How does a small protein hold on to a surface where greasy patches lie right beside charged and polar groups? This site on ribosomal RNA small subunit methyltransferase G from Cupriavidus pinatubonensis posed that problem. It was mostly helical, with aromatic rings and small alanines set among lysines, glutamines, threonines and an arginine. Covering nonpolar surface is generally favorable, but polar groups that lose their water in the process need new partners.

The target sequence: MGGQRHTMIDDAAQRRRLEAGLAEIGLALPPDRIDTLFAYLALLRKWNGVYNLTAIRHPDEMLTHHLLDSLAAVPALAEMARSSEVGGAARGRVLDVGSGGGMPGLPLAISCPDVSVLMVDIVQKKTAFLTQCRAQLGLSNAAAHWGPVERLEDPDKFAVITSRAFAELTDFVNLSGHLLAPHGRLIAMKGVYPQAELDRMEAAGLMAAWQVEEVRRLTVPGLDAERHLVLLSRK

The starting design, a helical minibinder of 74 residues: ISEDLLQFFLIFMAQQLQHEGIDFDYDEEDLNDPDKLKSLASEAFSKLSPEQRQEFKESFFDDEEDYEEFLRLI

All structures and outcomes here were predicted by a model, and none was measured in an experiment. A script chose the substitutions, and each variant was built on and compared with the template, meaning the best design up to that point.

## Variant 1: position 9

The first substitution was F to R at position 9, in the binder's first helix, where the phenylalanine only grazed target Y51. The variant scored below the template and was dropped. Arginine found no lasting contact with the target. So little contact was lost that the interface hardly explained the result, though the ring may have supported the binder's own fold.

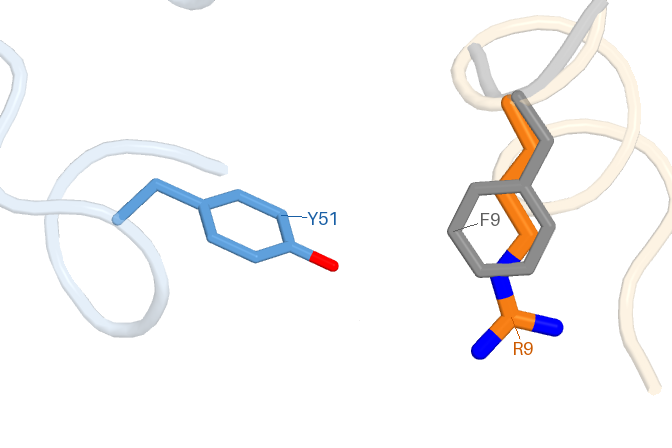
F to R at position 9 beside target Y51, with the old side chain in gray, the new one in orange and the target in blue. Throughout, dashed lines are the polar contacts of just the one model drawn; only those that persist from model to model count as bonds in the text.

## Variant 2: position 11

Binder I11, also in the first helix, lay against target A128, T131 and Q132. Changing I to Q at position 11 made the design far less likely to bind, by the model, and the isoleucine stayed. The variant could not be placed on the target with confidence, so its contacts were unknown. A polar amide was probably a poor match for a patch formed by an alanine methyl group and the carbon atoms of its neighbors.

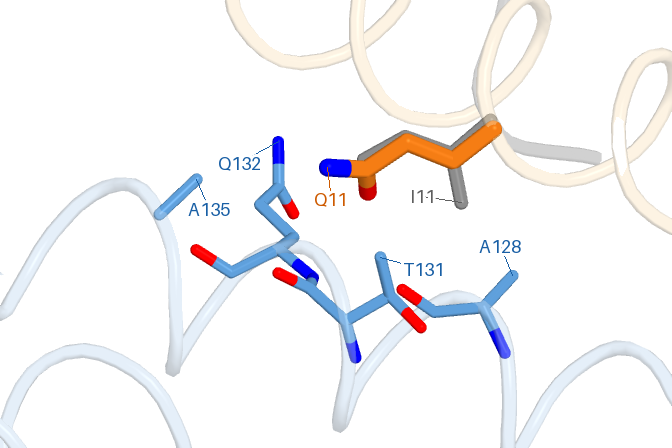
I to Q at position 11, with the variant laid onto the template's pose near target A128, T131, Q132 and A135.

## Variant 3: positions 19 and 31

This variant combined H to M at position 19 with L to P at position 31. Binder H19 rested on target W146, while binder L31, in the second helix, just brushed target A135. Together the substitutions scored below the template, and neither was kept.

Methionine still covered target W146, and proline had no stable target contact. Binder E28 gained contact with target T131, and binder E29 formed a salt bridge to target R134. Proline lacks the backbone hydrogen that a helix normally uses, making it a plausible culprit, but the two effects could not be separated.

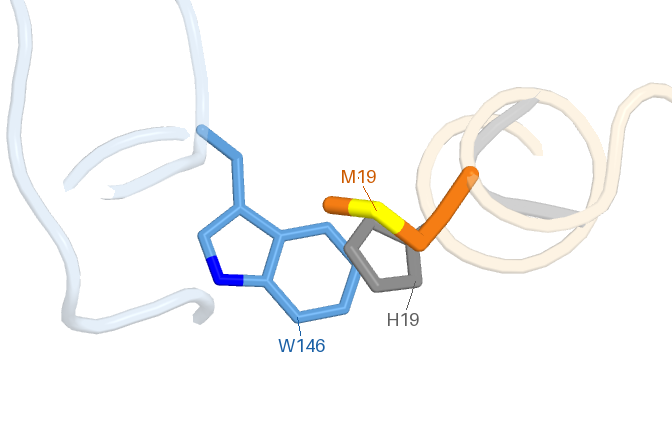
H to M at position 19, next to target W146.

## Variant 4: position 32

In the binder's second helix, N32 had no consistent contact with the target. With N to L at position 32, the design scored above the template and took its place. The leucine settled against target A135 and Q136. It probably helped by burying the alanine's methyl group and part of the glutamine's carbon chain, extending the nonpolar interface.

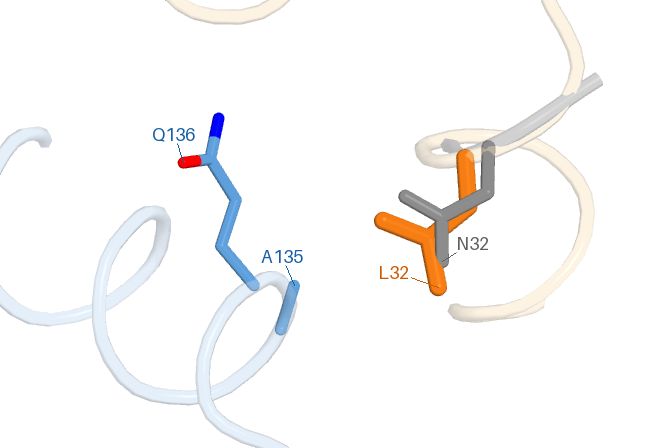
N to L at position 32, with target A135 and Q136.

## Variant 5: positions 22 and 28

Two side chains were each shortened by a carbon: I to V at position 22 and E to D at position 28. Binder I22 sat in a loop without a regular target partner, and binder E28, in the second helix, formed a salt bridge with target R134 and touched target A135. The model rated the variant more likely to bind, so both substitutions entered the template.

Valine also stayed off the target, while aspartate kept both of glutamate's interactions, so the contacts did not explain the gain. A shorter acid may give up less freedom in forming the same bridge, but either substitution could have been responsible.

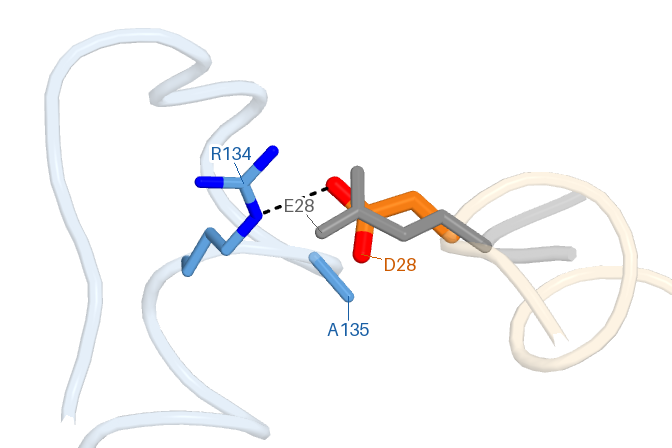
E to D at position 28, with target R134 and A135.

## Variant 6: position 8

Binder F8 reached from the first helix to target Y51, K125, A128, F129 and Q132. Substituting F to L at position 8 left the score about level with the template, which kept its phenylalanine. Leucine touched only target Y51 and A128. Those hydrophobic contacts may have been enough, suggesting that a side chain's wide reach need not make it irreplaceable.

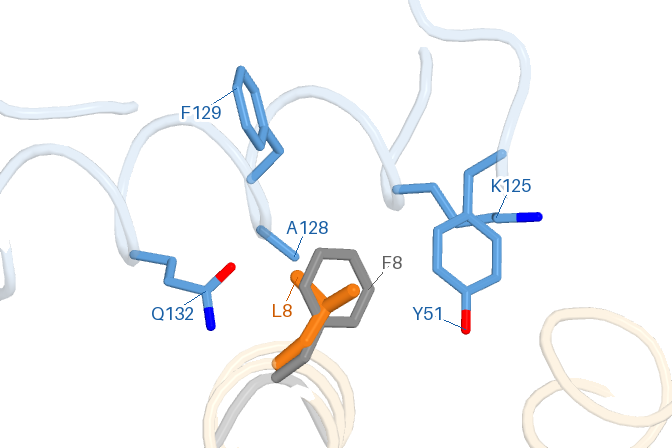
F to L at position 8, among target Y51, K125, A128, F129 and Q132.

## Variant 7: position 28

Next came D to Q at position 28, replacing the aspartate that paired with target R134 and lay against target A135. This design was less likely to bind, by the model, and was set aside. Glutamine still leaned on the arginine but formed no salt bridge, and both it and binder L32 were now off target A135. Since glutamate and aspartate had each made the bridge, the missing negative charge was the likely cause.

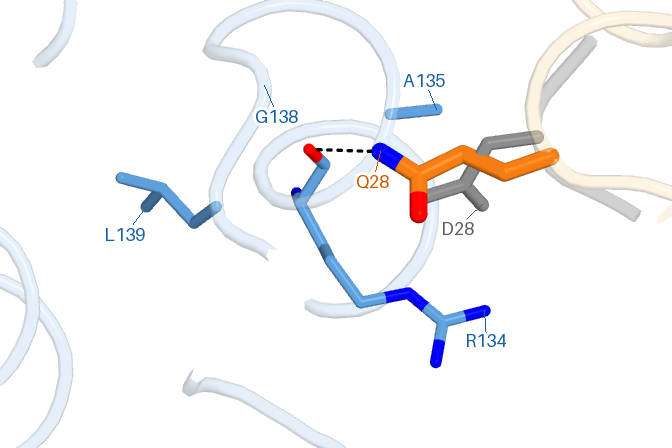
D to Q at position 28, near target R134, A135, G138 and L139.

## Variant 8: position 10

Although it belonged to the first helix, binder L10 made no persistent target contact. The variant with L to V at position 10 scored much like the template and was not adopted. Valine did not engage the target either, which fit a position with little direct role at the interface.

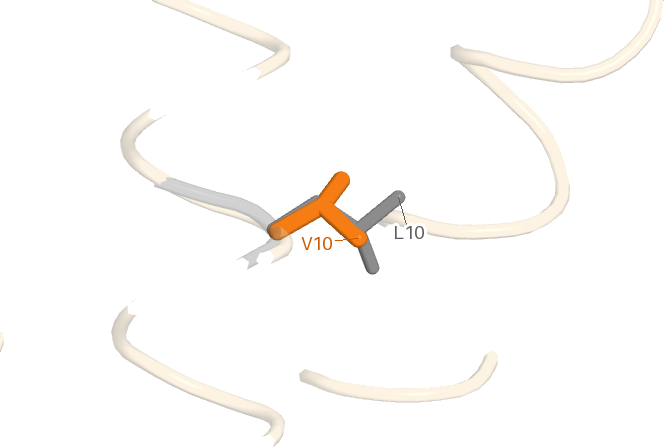
L to V at position 10, with no target residue close enough to be drawn.

## Variant 9: position 4

Near the start of the first helix, binder D4 formed a salt bridge with target K46, touched target W47, and made a hydrogen bond to target Q136 and a backbone hydrogen bond with target Q132. Changing D to P at position 4 put the variant below the template, so aspartate remained. Proline preserved the tryptophan contact and the backbone bond. It could supply neither the salt bridge nor the bond to target Q136, which probably accounted for the decline.

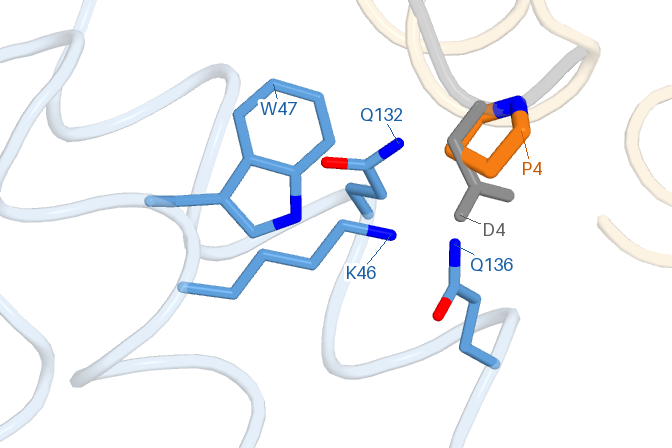
D to P at position 4, with target K46, W47, Q132 and Q136.

## Variant 10: position 60

From the fourth helix, binder F60 pressed against target Y51 and K125. After F to Q at position 60, the model judged binding less likely, and the template stood. Glutamine only skimmed those two residues. A tyrosine ring and the carbon stem of a lysine offer a largely nonpolar surface, which the amide probably covered poorly.

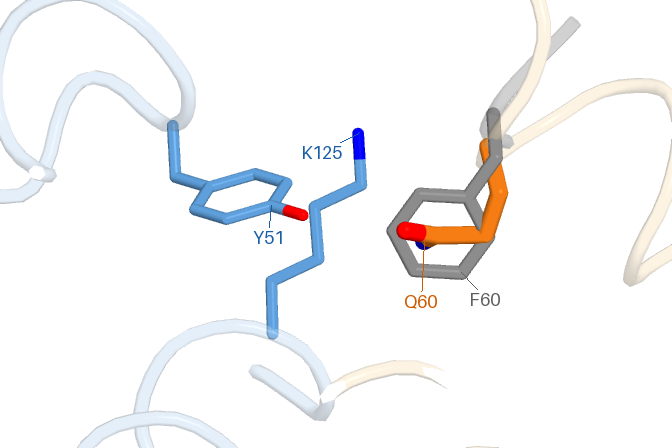
F to Q at position 60, beside target Y51 and K125.

## Variant 11: position 26

The substitution Y to T at position 26 altered a binder loop residue that had only glancing contact with target T131. The design was about as likely to bind as before, by the model, and the tyrosine was retained.

Threonine had no steady partner on the target. Elsewhere, binder F12 gained contact with target A128, and binder Q15 gained contact with target T127 while losing a hydrogen bond to target Q124. These shifts may have offset one another or simply mattered little.

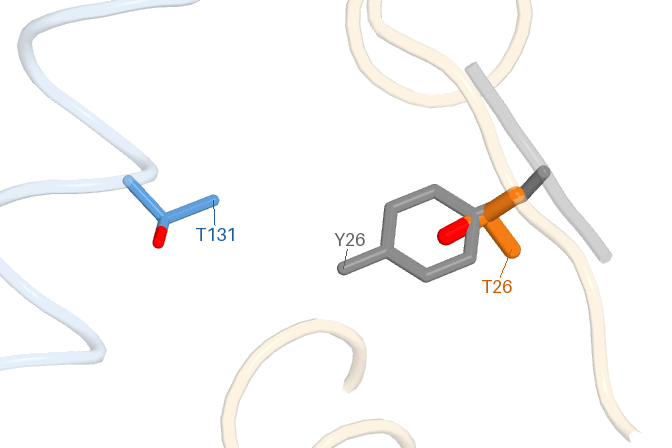
Y to T at position 26, near target T131.

## Variant 12: position 4

This variant made the substitution D to T at position 4, where aspartate engaged target K46, W47, Q132 and Q136. It scored below the template and was discarded. Threonine kept the contact with target W47 and the backbone bond with target Q132, but it offered target K46 a hydrogen bond in place of a salt bridge and lost the bond to target Q136. Proline and threonine shared those two losses, pointing to the carboxylate as the useful feature.

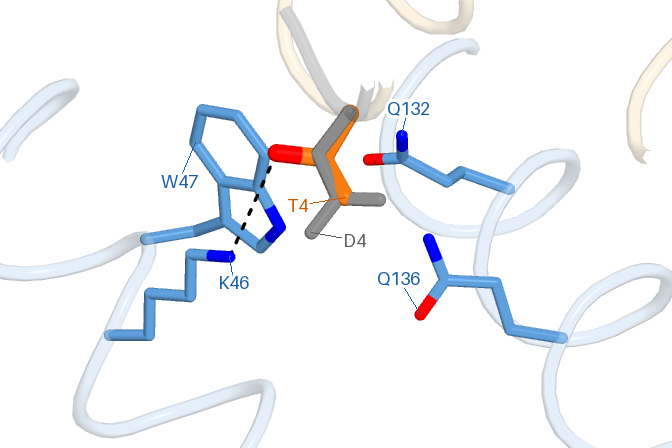
D to T at position 4, with target K46, W47, Q132 and Q136.

## Variant 13: position 5

Binder L5, in the first helix, rested against target W47. Swapping L to I at position 5 made no appreciable difference to the score, and leucine stayed in the template. Isoleucine met the same tryptophan, whose broad ring apparently accommodated either branching pattern.

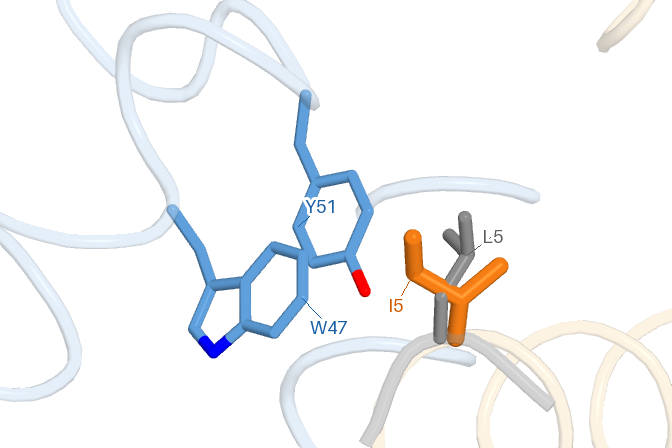
L to I at position 5, near target W47 and Y51.

## Variant 14: position 60

Here the substitution was F to L at position 60, replacing the ring that lay on target Y51 and K125. By the model, this design was more likely to bind, and it became the template.

Leucine held both contacts and added a backbone hydrogen bond with target Y51. Binder F8 gained contact with target W47 as binder D4 lost it, binder Q15 came to rest on target T127, and binder S59 lost its backbone hydrogen bond with target K125. Taken with the glutamine result, this suggested that the position needed a nonpolar side chain, and that a smaller one than phenylalanine let the binder settle more favorably.

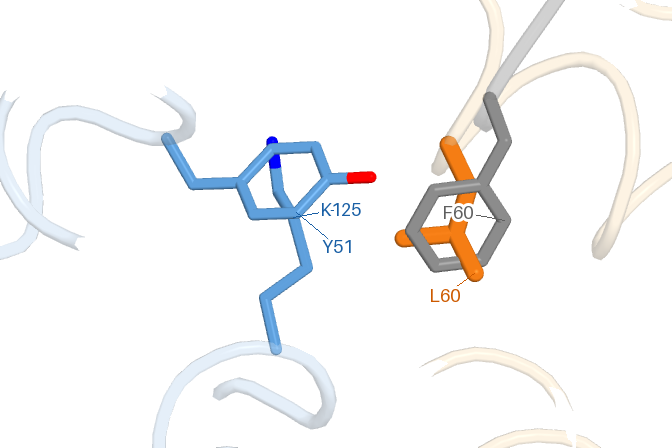
F to L at position 60, beside target Y51 and K125.

## Variant 15: position 31

Binder L31 made only marginal contact with target A135. With L to E at position 31, the variant scored far below the template and was rejected. Glutamate brushed the same alanine, but its neighbors let go: binder D28 lost target A135, and binder L32 lost both target A135 and Q136. The leucine may have held the second helix in position, a job poorly suited to a charged side chain. That reading also fit the earlier variant with proline here.

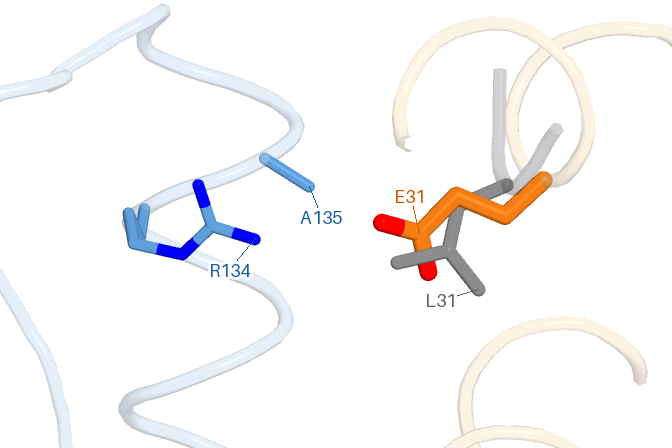
L to E at position 31, near target R134 and A135.

## Variant 16: position 11

The substitution I to V at position 11 trimmed a carbon from the side chain that met target A128, T131 and Q132. The model found binding about equally likely, and the template was unchanged. Valine kept target A128 and T131 but no longer reached target Q132. Set against the large drop with glutamine, this implied that nonpolar character mattered more than exact size.

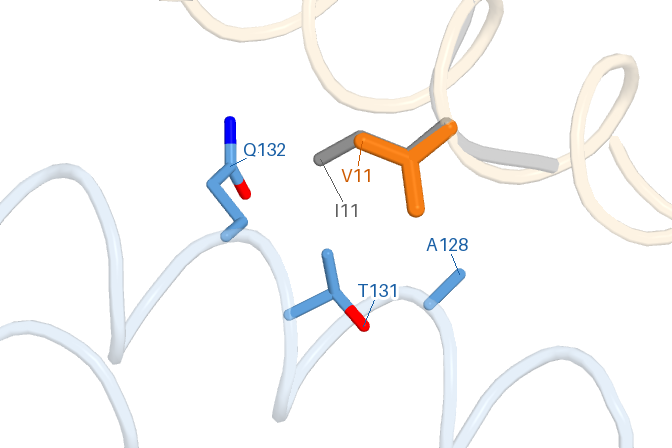
I to V at position 11, with target A128, T131 and Q132.

## The resulting design

The best design overall was variant 14, which carried N to L at position 32, I to V at position 22, E to D at position 28 and F to L at position 60. It scored far above the starting design, and its interface was predicted with confidence.

Its sequence: ISEDLLQFFLIFMAQQLQHEGVDFDYDDEDLLDPDKLKSLASEAFSKLSPEQRQEFKESLFDDEEDYEEFLRLI

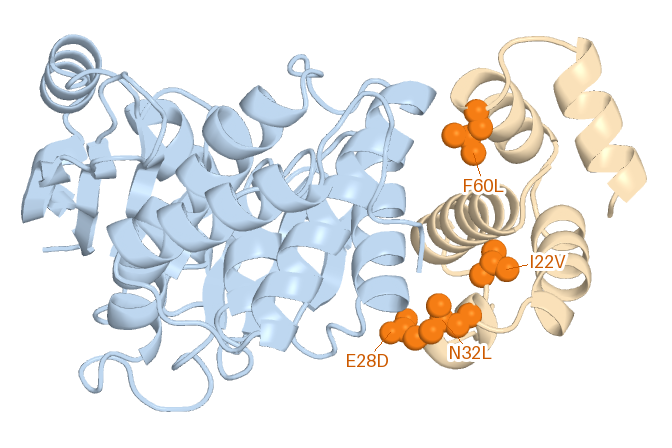
The whole final complex, with the target in pale blue, the binder in pale orange and the side chains that differ from the start as orange spheres.

## What this target wants from a binder

The predictions favored a nonpolar stripe along the binder's first helix, with position 5 on target W47, position 8 on target Y51 and A128, and position 11 on target A128 and T131. Similar hydrophobic residues were tolerated at each. Further along, binder F12 lay on target Q124 and K125, binder Q15 hydrogen bonded to target T127, and binder H19 covered target W146, although none of these three was varied alone.

Around that stripe, the model preferred leucine at binder position 32, against target A135 and Q136, and at position 60, against target Y51 and K125. It also favored acids facing two positive charges, with aspartate at binder position 4 for target K46 and at position 28 for target R134.

The changes to avoid, by these predictions, were neutralizing either acid and putting a polar side chain such as glutamine at binder position 11 or 60. Charged replacements at positions 9 and 31 were disfavored too, so hydrophobic residues there appeared worth keeping even though they scarcely met the target.